User: The target is the phage gp6-like head-tail connector protein from Mycobacteriaceae.

Target sequence: MSWQPPYAEPGELARFMGDAAATDNAELVLAIETASRSVDRICNRQFGKTETLETRYYTARFDRNRRRWIIDVDDFATVDGLIAETVGAQYDSEITGYLPAPVNAVLDGKVWTQLVVDPASSAVPDATEHGVRVTATWGWPAIPPTIKLATLIQASRLFSRRHAPFGVAGNPEVGQLRLLERLDPDVAISVRPFARVWGAV

Starting binder: MRDRRITPEERRRLRRRIREAYDSGSLAAFERFIDDFLNDPDYGSSEAYDLVFEFLPALTRFANGEDDPYFERLFQ

Computed backbone of the complex, before any changes:
Amino acid sequence: MSWQPPYAEPGELARFMGDAAATDNAELVLAIETASRSVDRICNRQFGKTETLETRYYTARFDRNRRRWIIDVDDFATVDGLIAETVGAQYDSEITGYLPAPVNAVLDGKVWTQLVVDPASSAVPDATEHGVRVTATWGWPAIPPTIKLATLIQASRLFSRRHAPFGVAGNPEVGQLRLLERLDPDVAISVRPFARVWGAV
Amino acid sequence: MRDRRITPEERRRLRRRIREAYDSGSLAAFERFIDDFLNDPDYGSSEAYDLVFEFLPALTRFANGEDDPYFERLFQ
């Protein structure tokens, strides 16, 4: 699985639509890829994973209510091999006193999105821009079933619009590039529980 | 193509499963239901997928920790 994979397979889409014609495989792939990336846009995240440890840079913030430094990070579901470090002017220091948050997210079938730093940690970040680097295996352990179903629904609609005889004036979706790369409104509502708000919130 | 319709019994059984998943009060249980449904060879039709899809907005209520006041209407 990659960081931004297709969220369904062409064979699944073909079975969904009751048609497995091999000559349409490239169009099935395109429909699925378009739908998958549109889900990412609505959710402000992705549902794939990195294959190996990757290093990413973040800016910590101080949460006044919890009185803790928080590092808002990309989605992750394992702490295996995770290393968090302050990036200092003279030297780097490992942050060893932290908890992934929300603490029960993985148990609830979700992912962690934060590192919450223990104020007693031997190294504590500050607000330096990109002043924390985190090495981890990022992403989701599996594509959520809701995301797969939403992707199949959207992809089937995209595929049908390509092959539909709707070509009458007033329907801009027929015979054109997919100019509207947005999810259909009902699909967008269905994936909203997986949406993420980044930054100060 | 050929898009198999679901029978009235299949429809009732599927709606019962959706109700049970929602009543569990667990997002994880709802996700397991969706996964089981997507892998169930008995429901390989767009009509069945559309039926389950109608209930996905109830997940917004779970994410907010609230009951969905419109969920009961879907079982009319």
């Amino acid at each position: 699985m990659s960081w931004q994979p297709p969220y369904a397979e062409p064979g699944e889409l073909a079975r969904f639509m009751g048609d497995a014609a091999a000559t349409d495989n490239a169009e099935l792939v395109l429909a699925i890829e378009t739908a998958s990336r549109s889900v990412d846009r609505i959710c402000n995240r992705q549902f794939g994973k990195t294959e190996t440890l990757e290093t990413r840079y973040y800016t910590a913030r101080f949460d006044r209510n919890r009185r803790r430094w928080i590092i808002d990070v990309d989605d992750f579901a394992t702490v295996d091999g995770l290393i968090a470090e302050t990036v200092g002017a003279q030297y780097d220091s490992e942050i060893t006193g932290y908890l992934p948050a929300p603490v029960n997210a993985v148990l609830d079938g979700k992912v962690w999105t934060q590192l919450v730093v223990d104020p007693a940690s031997s190294a504590v970040p500050d607000a330096t821009e990109h002043g924390v680097r985190v090495t981890a295996t990022w992403g989701w352990p599996a594509i959520p079933p809701t995301i797969k179903l939403a992707t199949l629904i959207q992809a089937s609609r995209l595929f049908s619009r390509r092959h539909a005889p709707f070509g009458v004036a007033g329907n801009p979706e027929v015979g054109q590039l997919r100019l509207l790369e947005r999810l259909d409104p009902d699909v967008a509502i269905s994936v909203r529980p997986f949406a993420r708000v980044w930054g100060a919130v | 193509m050929r898009d198999r319709r679901i029978t009235p019994e299949e429809r009732r059984r599927l709606r019962r499963r959706i109700r049970e998943a929602y009543d569990s009060g667990s997002l994880a249980a709802f996700e397991r239901f969706i996964d089981d449904f997507l892998n169930d060879p008995d429901y390989g039709s767009s009509e069945a997928y559309d039926l389950v899809f109608e209930f996905l907005p109830a997940l917004t209520r779970f994410a907010n920790g609230e009951d969905d006041p419109y969920f009961e209407r879907l079982f009319q």

The structures and outcomes discussed here are computed predictions, plausible but unverified by measurement.

The first round puts phenylalanine in place of the binder's Arg2, a loop residue that grazes target Gly18. Is the predicted effect on affinity enhancing, neutral or detrimental?

Advisor: Neutral. Phenylalanine also just brushes target Gly18, so this position probably contributes little. The starting design remains the incumbent, the best so far.

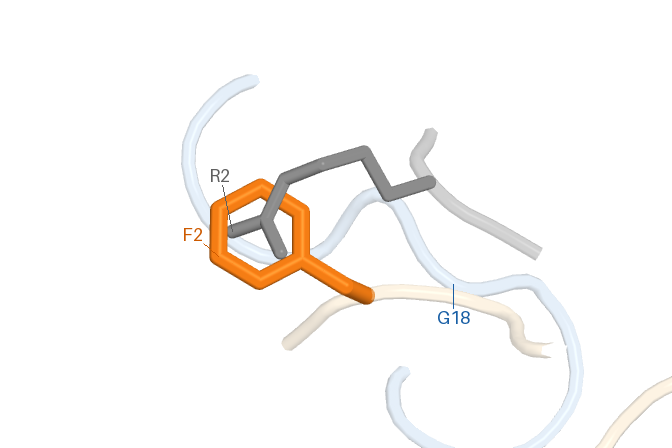
Phenylalanine in place of Arg2 near target Gly18, with the old side chain gray, the new one orange and the target blue. Throughout, dashed lines are the polar contacts of just the one model drawn; the discussion ignores those that don't recur across predictions.

User: Next is tryptophan in place of Asp35, which rests on target Pro145 from the binder's second helix. Is predicted binding up, down or flat?

Advisor: Down sharply, so Asp35 stays. No reliable bound arrangement emerges; the large ring may not fit against the proline.

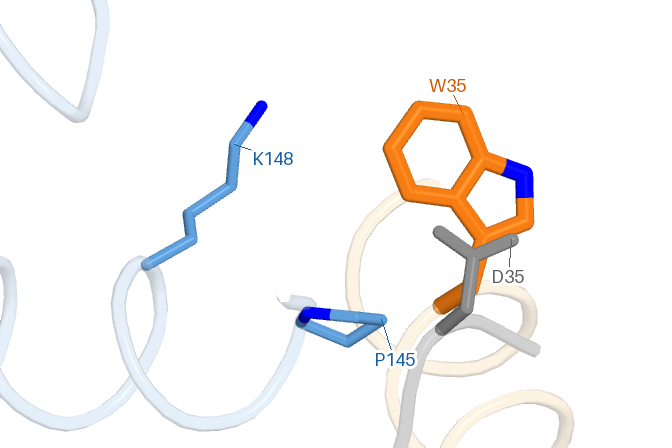
Tryptophan in place of Asp35, with target Pro145 and Lys148.

User: Now come asparagine in place of Asp35, glutamine in place of Ser45 and arginine in place of Leu56. Asp35 meets target Pro145, loop residue Ser45 skims target Phe16, and Leu56, in the third helix, touches target Thr146, Leu149 and Ser190. Should I prioritize this binder?

Advisor: No, deprioritize it; predicted binding falls steeply, and its placement is uncertain. Burying arginine's charge where leucine sat is a plausible cause, though the changes aren't separated.

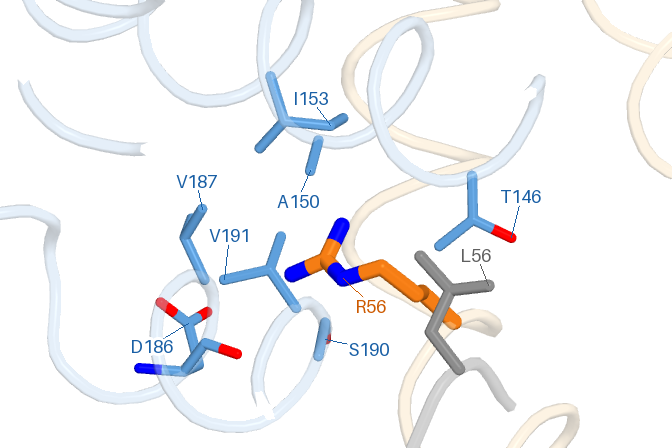
Arginine in place of Leu56, overlaid on the incumbent's pose near target Thr146, Ile153, Val187 and Ser190.

User: In the second helix, Glu31 lies against target Pro145 and hydrogen-bonds to the side chain and backbone of target Thr146. How would you classify tyrosine in place of Glu31?

Advisor: Strongly detrimental to predicted affinity, leaving no trustworthy pose. A bulky phenol probably cannot reproduce the carboxylate's hydrogen bonds. Glu31 stays.

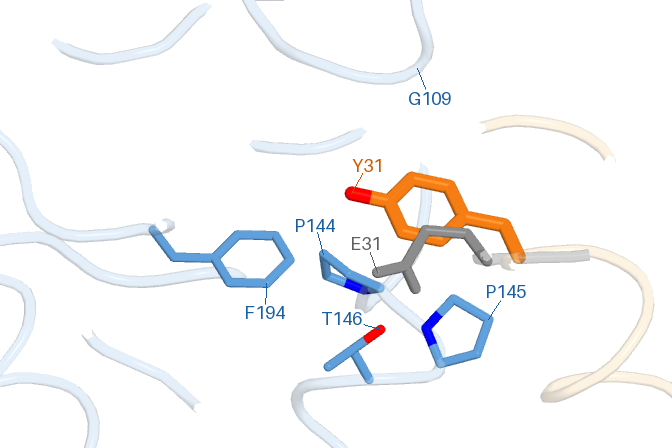
Tyrosine in place of Glu31, with target Pro144, Pro145, Thr146 and Phe194.

User: Take valine in place of Ile34, methionine in place of Leu38 and aspartate in place of Phe53. Ile34 and Leu38, in the second helix, cover target Pro145 and Leu149, with Leu38 also reaching target Lys148. Phe53, in the third, meets target Ile153, Asp186 and Val187. Up, down or flat?

Advisor: Far down in predicted binding, with no dependable complex, so the incumbent holds. Any of these could contribute, but aspartate would bring negative charge to a partly hydrophobic patch beside target Asp186.

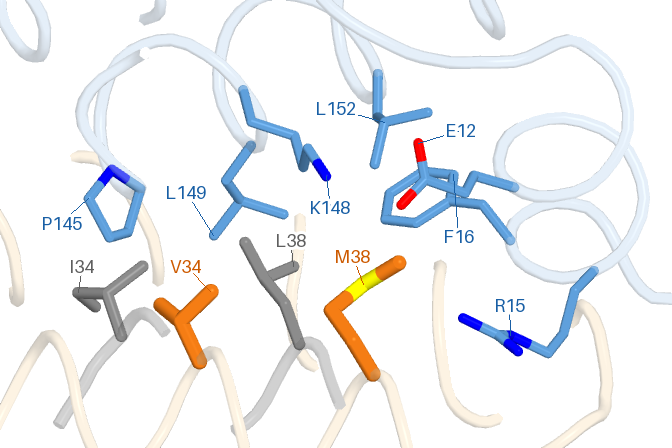
Methionine in place of Leu38 and valine in place of Ile34, with target Pro145, Lys148, Leu149 and Leu152.

User: Consider aspartate in place of Glu31, threonine in place of Ser46 and phenylalanine in place of Tyr49. Glu31 holds target Thr146. In the third helix, Ser46 touches target Phe16 and shares a backbone hydrogen bond with it, while Tyr49 spans target Phe16 and Leu149. Is this worth prioritizing?

Advisor: No; modelled binding falls a long way. Asp31 still touches target Pro145 and bonds to target Thr146, but no longer to its backbone. Thr46 loses its backbone bond, Phe49 and binder Val52 let go of target Leu149, and binder Leu59 leaves target Thr146. Together, these conservative changes appear to loosen much of the interface.

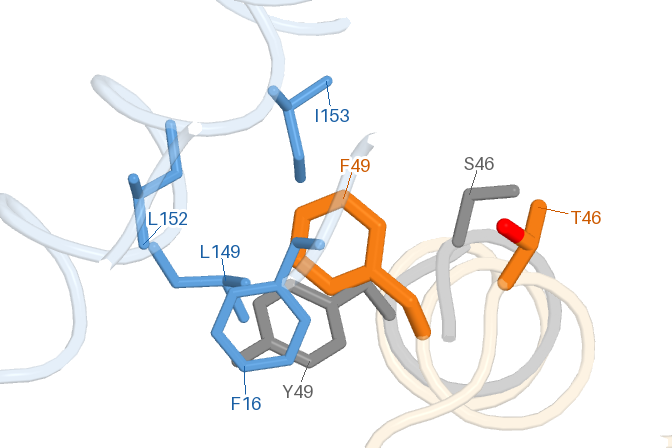
Phenylalanine in place of Tyr49 and threonine in place of Ser46, with target Phe16, Leu149, Leu152 and Ile153.

User: This round has glutamine in place of Leu38, lysine in place of Pro57 and isoleucine in place of Ala63. Leu38 covers target Pro145, Lys148 and Leu149; the other two, in the third helix, touch target Ile189 and Pro193 respectively. Enhancing, neutral or detrimental?

Advisor: Heavily detrimental in the prediction, and none is kept. The binder finds no convincing position. Polar groups on hydrophobic surfaces may be responsible, as may extra bulk at position 63.

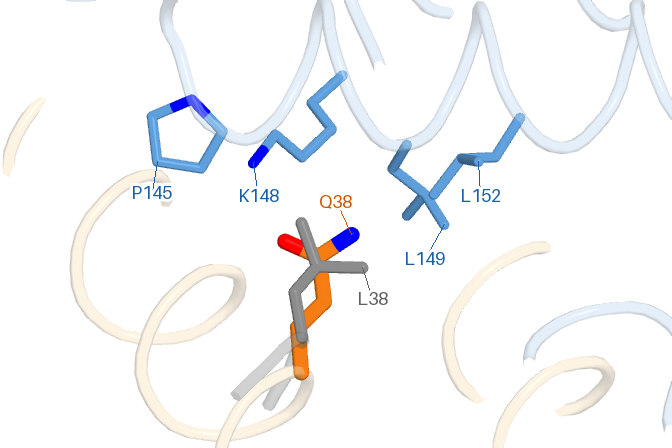
Glutamine in place of Leu38, with target Pro145, Lys148, Leu149 and Leu152.

User: What about methionine in place of Asp35, glycine in place of Leu38 and glutamate in place of Phe53? Asp35 and Leu38 share target Pro145, and Phe53 sits on target Ile153, Asp186 and Val187. Which way does binding go?

Advisor: Predicted binding goes far down, without a reliable pose, so these are dropped. Glycine removes a packing side chain and can weaken a helix, and glutamate may repel target Asp186, but the blame can't be assigned.

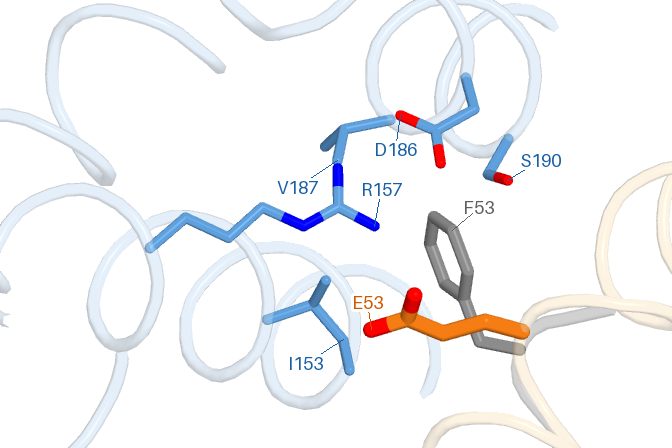
Glutamate in place of Phe53, overlaid on the incumbent's pose near target Ile153, Arg157, Asp186 and Val187.

User: Next are glutamine in place of Gly44, leucine in place of Phe53 and threonine in place of Pro57. Gly44, in a loop, brushes target Arg15; Phe53 meets target Ile153, Asp186 and Val187; Pro57 touches target Ile189. Should I prioritize it?

Advisor: Yes; predicted binding rises, and this becomes the incumbent. Leu53 keeps phenylalanine's partners, Thr57 adds target Asp186, and Gln44 grazes target Arg15 and Phe16. Binder Met1, Leu27 and Tyr49 gain target Arg15, Lys110 and Ile153 respectively. Binder Leu56 and Leu59 lose target Thr146, and Leu56 also loses target Leu149. Removing proline may let the third helix settle differently, though no change earns the credit alone.

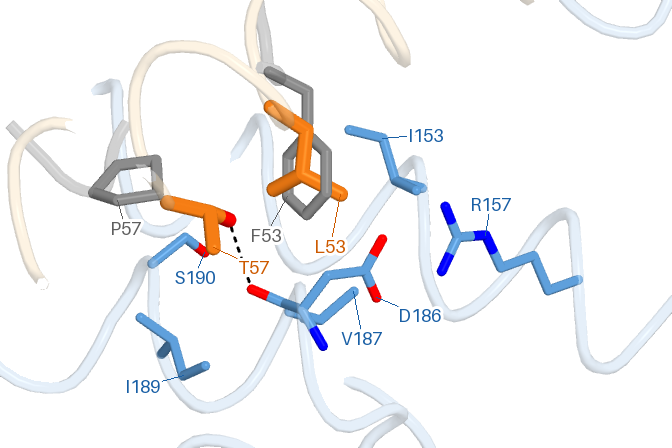
Leucine in place of Phe53 and threonine in place of Pro57, with target Ile153, Asp186, Val187 and Ile189.

User: Pro69, in the binder's fourth helix, has no lasting contact with the target. How would you classify valine in place of Pro69?

Advisor: Enhancing for predicted affinity, so it joins the incumbent. Val69 makes no steady contact either, although binder Gln44 now settles against target Arg15. The contacts hardly explain the gain; an indirect effect on the fold is possible.

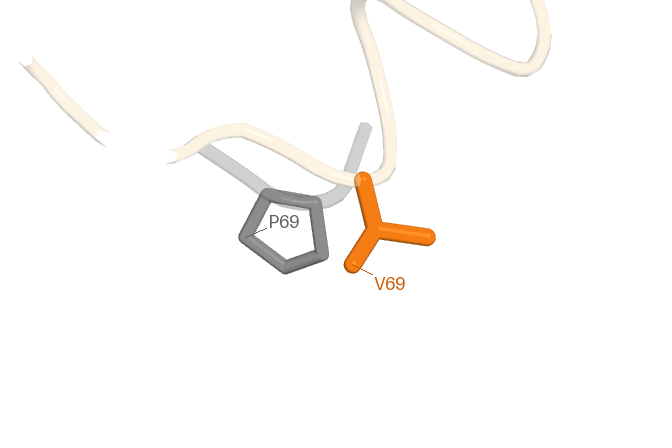
Valine in place of Pro69, with no target residue near enough to show.

User: Asp50, in the third helix, forms a salt bridge with target Arg157. Up, down or flat with glutamate in place of Asp50?

Advisor: Flat, as modelled, so Asp50 stays. Glutamate keeps the bridge, which probably matters most here. It also approaches the like charge of target Asp186, which binder Leu53 stops touching.

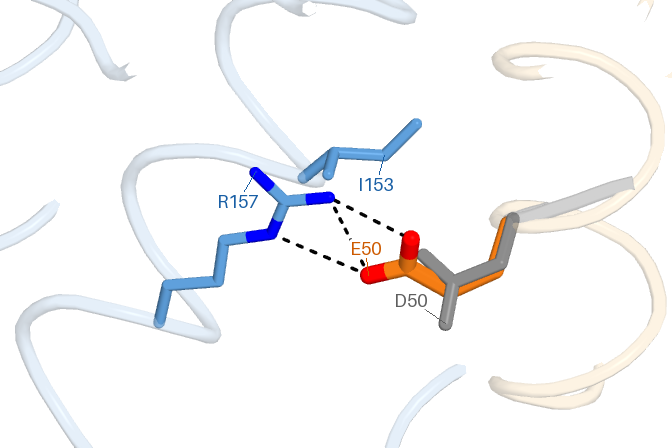
Glutamate in place of Asp50, with target Ile153 and Arg157.

User: Further along that helix, Thr60 rests on target Ile189 and Pro193. Should I prioritize alanine in place of Thr60?

Advisor: No; expected binding falls. Alanine keeps both partners and adds a backbone hydrogen bond to target Arg192. However, binder Ser46 loses its bond to target Phe16, and binder Gln44 and Leu56 lose their packing on target Arg15 and Ser190 respectively. The smaller side chain may let the binder shift.

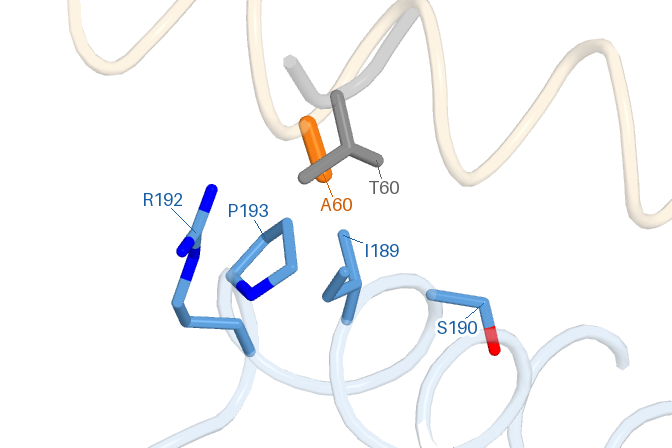
Alanine in place of Thr60, with target Ile189, Ser190, Arg192 and Pro193.

User: Now phenylalanine goes in place of each of Ser46, Tyr49 and Arg61, all in the third helix. Ser46 bonds to the backbone of target Phe16, Tyr49 contacts target Phe16, Leu149, Leu152 and Ile153, and Arg61 lies on target Ile189. Enhancing, neutral or detrimental?

Advisor: Severely detrimental to computed affinity, so the incumbent stands. Phe49 and Phe61 keep their partners, while Phe46 presses on target Phe16 and Ser156 without the backbone bond. That loss is a suspect, but the missing tyrosine hydroxyl or arginine charge could also matter.

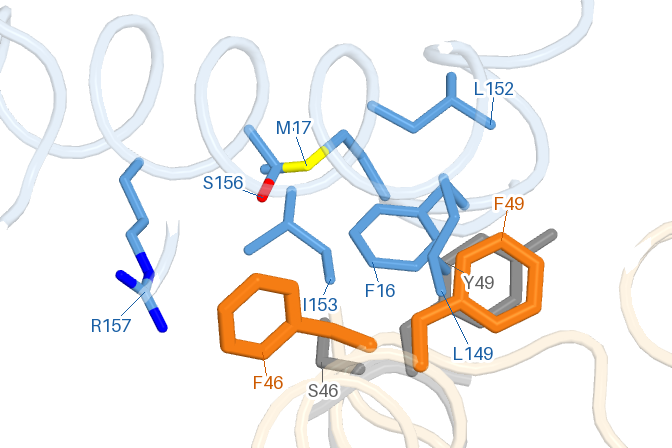
Phenylalanine in place of Tyr49 and Ser46, with target Phe16, Leu149, Leu152, Ile153 and Ser156.

User: Try glutamine in place of Met1, isoleucine in place of Ser45 and leucine in place of Thr60. In the loops, Met1 touches target Asp19 and Ser45 skims target Phe16; Thr60 meets target Ile189 and Pro193. Up, down or flat?

Advisor: Predicted binding is flat, and nothing is carried forward. Gln1 loses its contact, and Ile45 remains marginal. Leu60 adds target Ser190, and binder Ser46 gains packing against target Phe16. Small gains and losses may cancel.

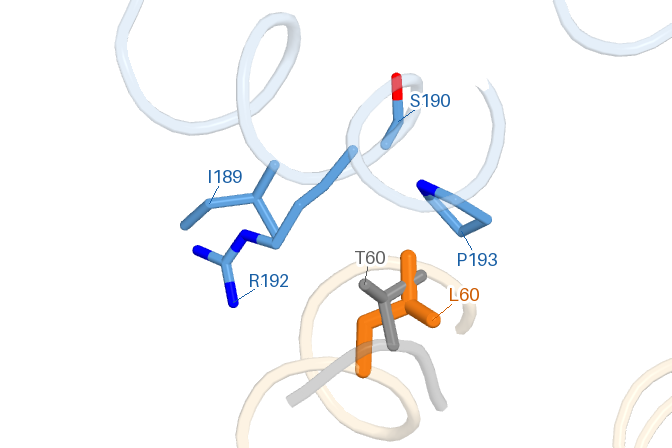
Leucine in place of Thr60, with target Ile189, Ser190, Arg192 and Pro193.

User: The incumbent's loop residue Arg2 has no steady target partner. Should I prioritize proline in place of Arg2?

Advisor: No particular reason; predicted binding is about unchanged, and Arg2 stays. Proline finds no partner either, consistent with a peripheral position, although binder Glu31 loses its packing against target Thr146.

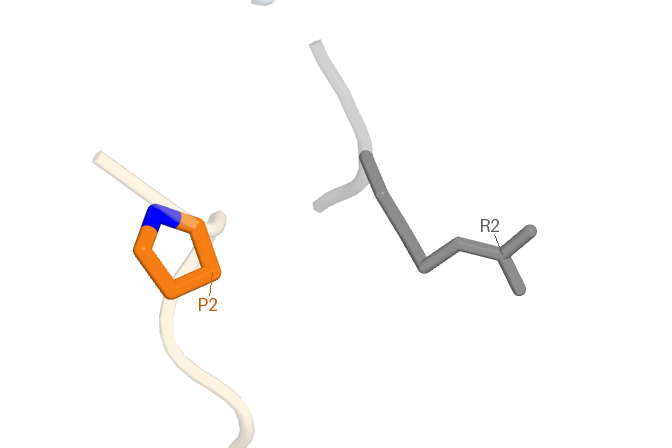
Proline in place of Arg2, with no target residue close enough to draw.

User: Which design is best overall?

Advisor: The incumbent from round ten, with glutamine in place of Gly44, leucine in place of Phe53, threonine in place of Pro57 and valine in place of Pro69. It is predicted to bind far better than the start, through a confidently modelled interface.

Final binder: MRDRRITPEERRRLRRRIREAYDSGSLAAFERFIDDFLNDPDYQSSEAYDLVLEFLTALTRFANGEDDVYFERLFQ

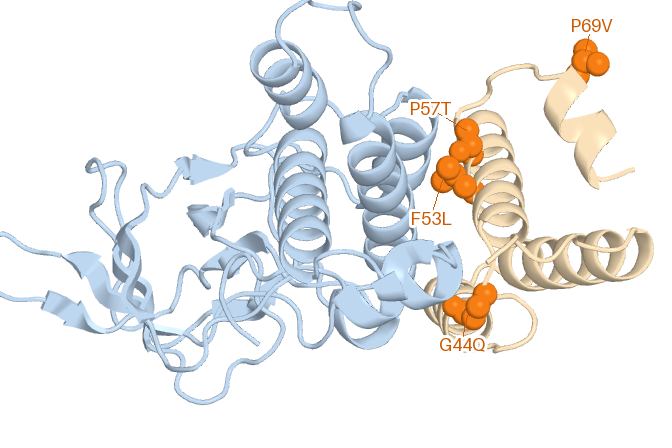
The whole final complex, with the target pale blue, the binder pale orange and the changed side chains as orange spheres.

User: What does this target want from a binder?

Advisor: The predictions favor two helices laying hydrophobic side chains on the target, secured by polar contacts. On the binder's second helix, they favor Glu31 hydrogen-bonding to target Thr146, with Ile34 and Leu38 covering target Pro145 and Leu149.

On the third, they favor a small Ser46 pairing backbones with target Phe16, an aromatic Tyr49 among target Phe16, Leu149, Leu152 and Ile153, and an acid at 50 facing target Arg157. A hydrophobic residue at 53 suits target Ile153 and Val187, while Leu56 meets target Ser190 and Thr57 bonds to the backbone of target Asp186. Threonine at 60, or possibly leucine, suits target Ile189 and Pro193. Just beyond, binder Glu66 forms a salt bridge with target Arg192. Valine is favored over proline at binder position 69, even without direct contact.

The predictions argue against large aromatics at binder positions 31 and 35, and against alanine at 60. Less certainly, because these come only in combinations, they also disfavor charge at 53 or 56, a polar residue or glycine at 38, and enlarging Ser46 while removing Tyr49's hydroxyl.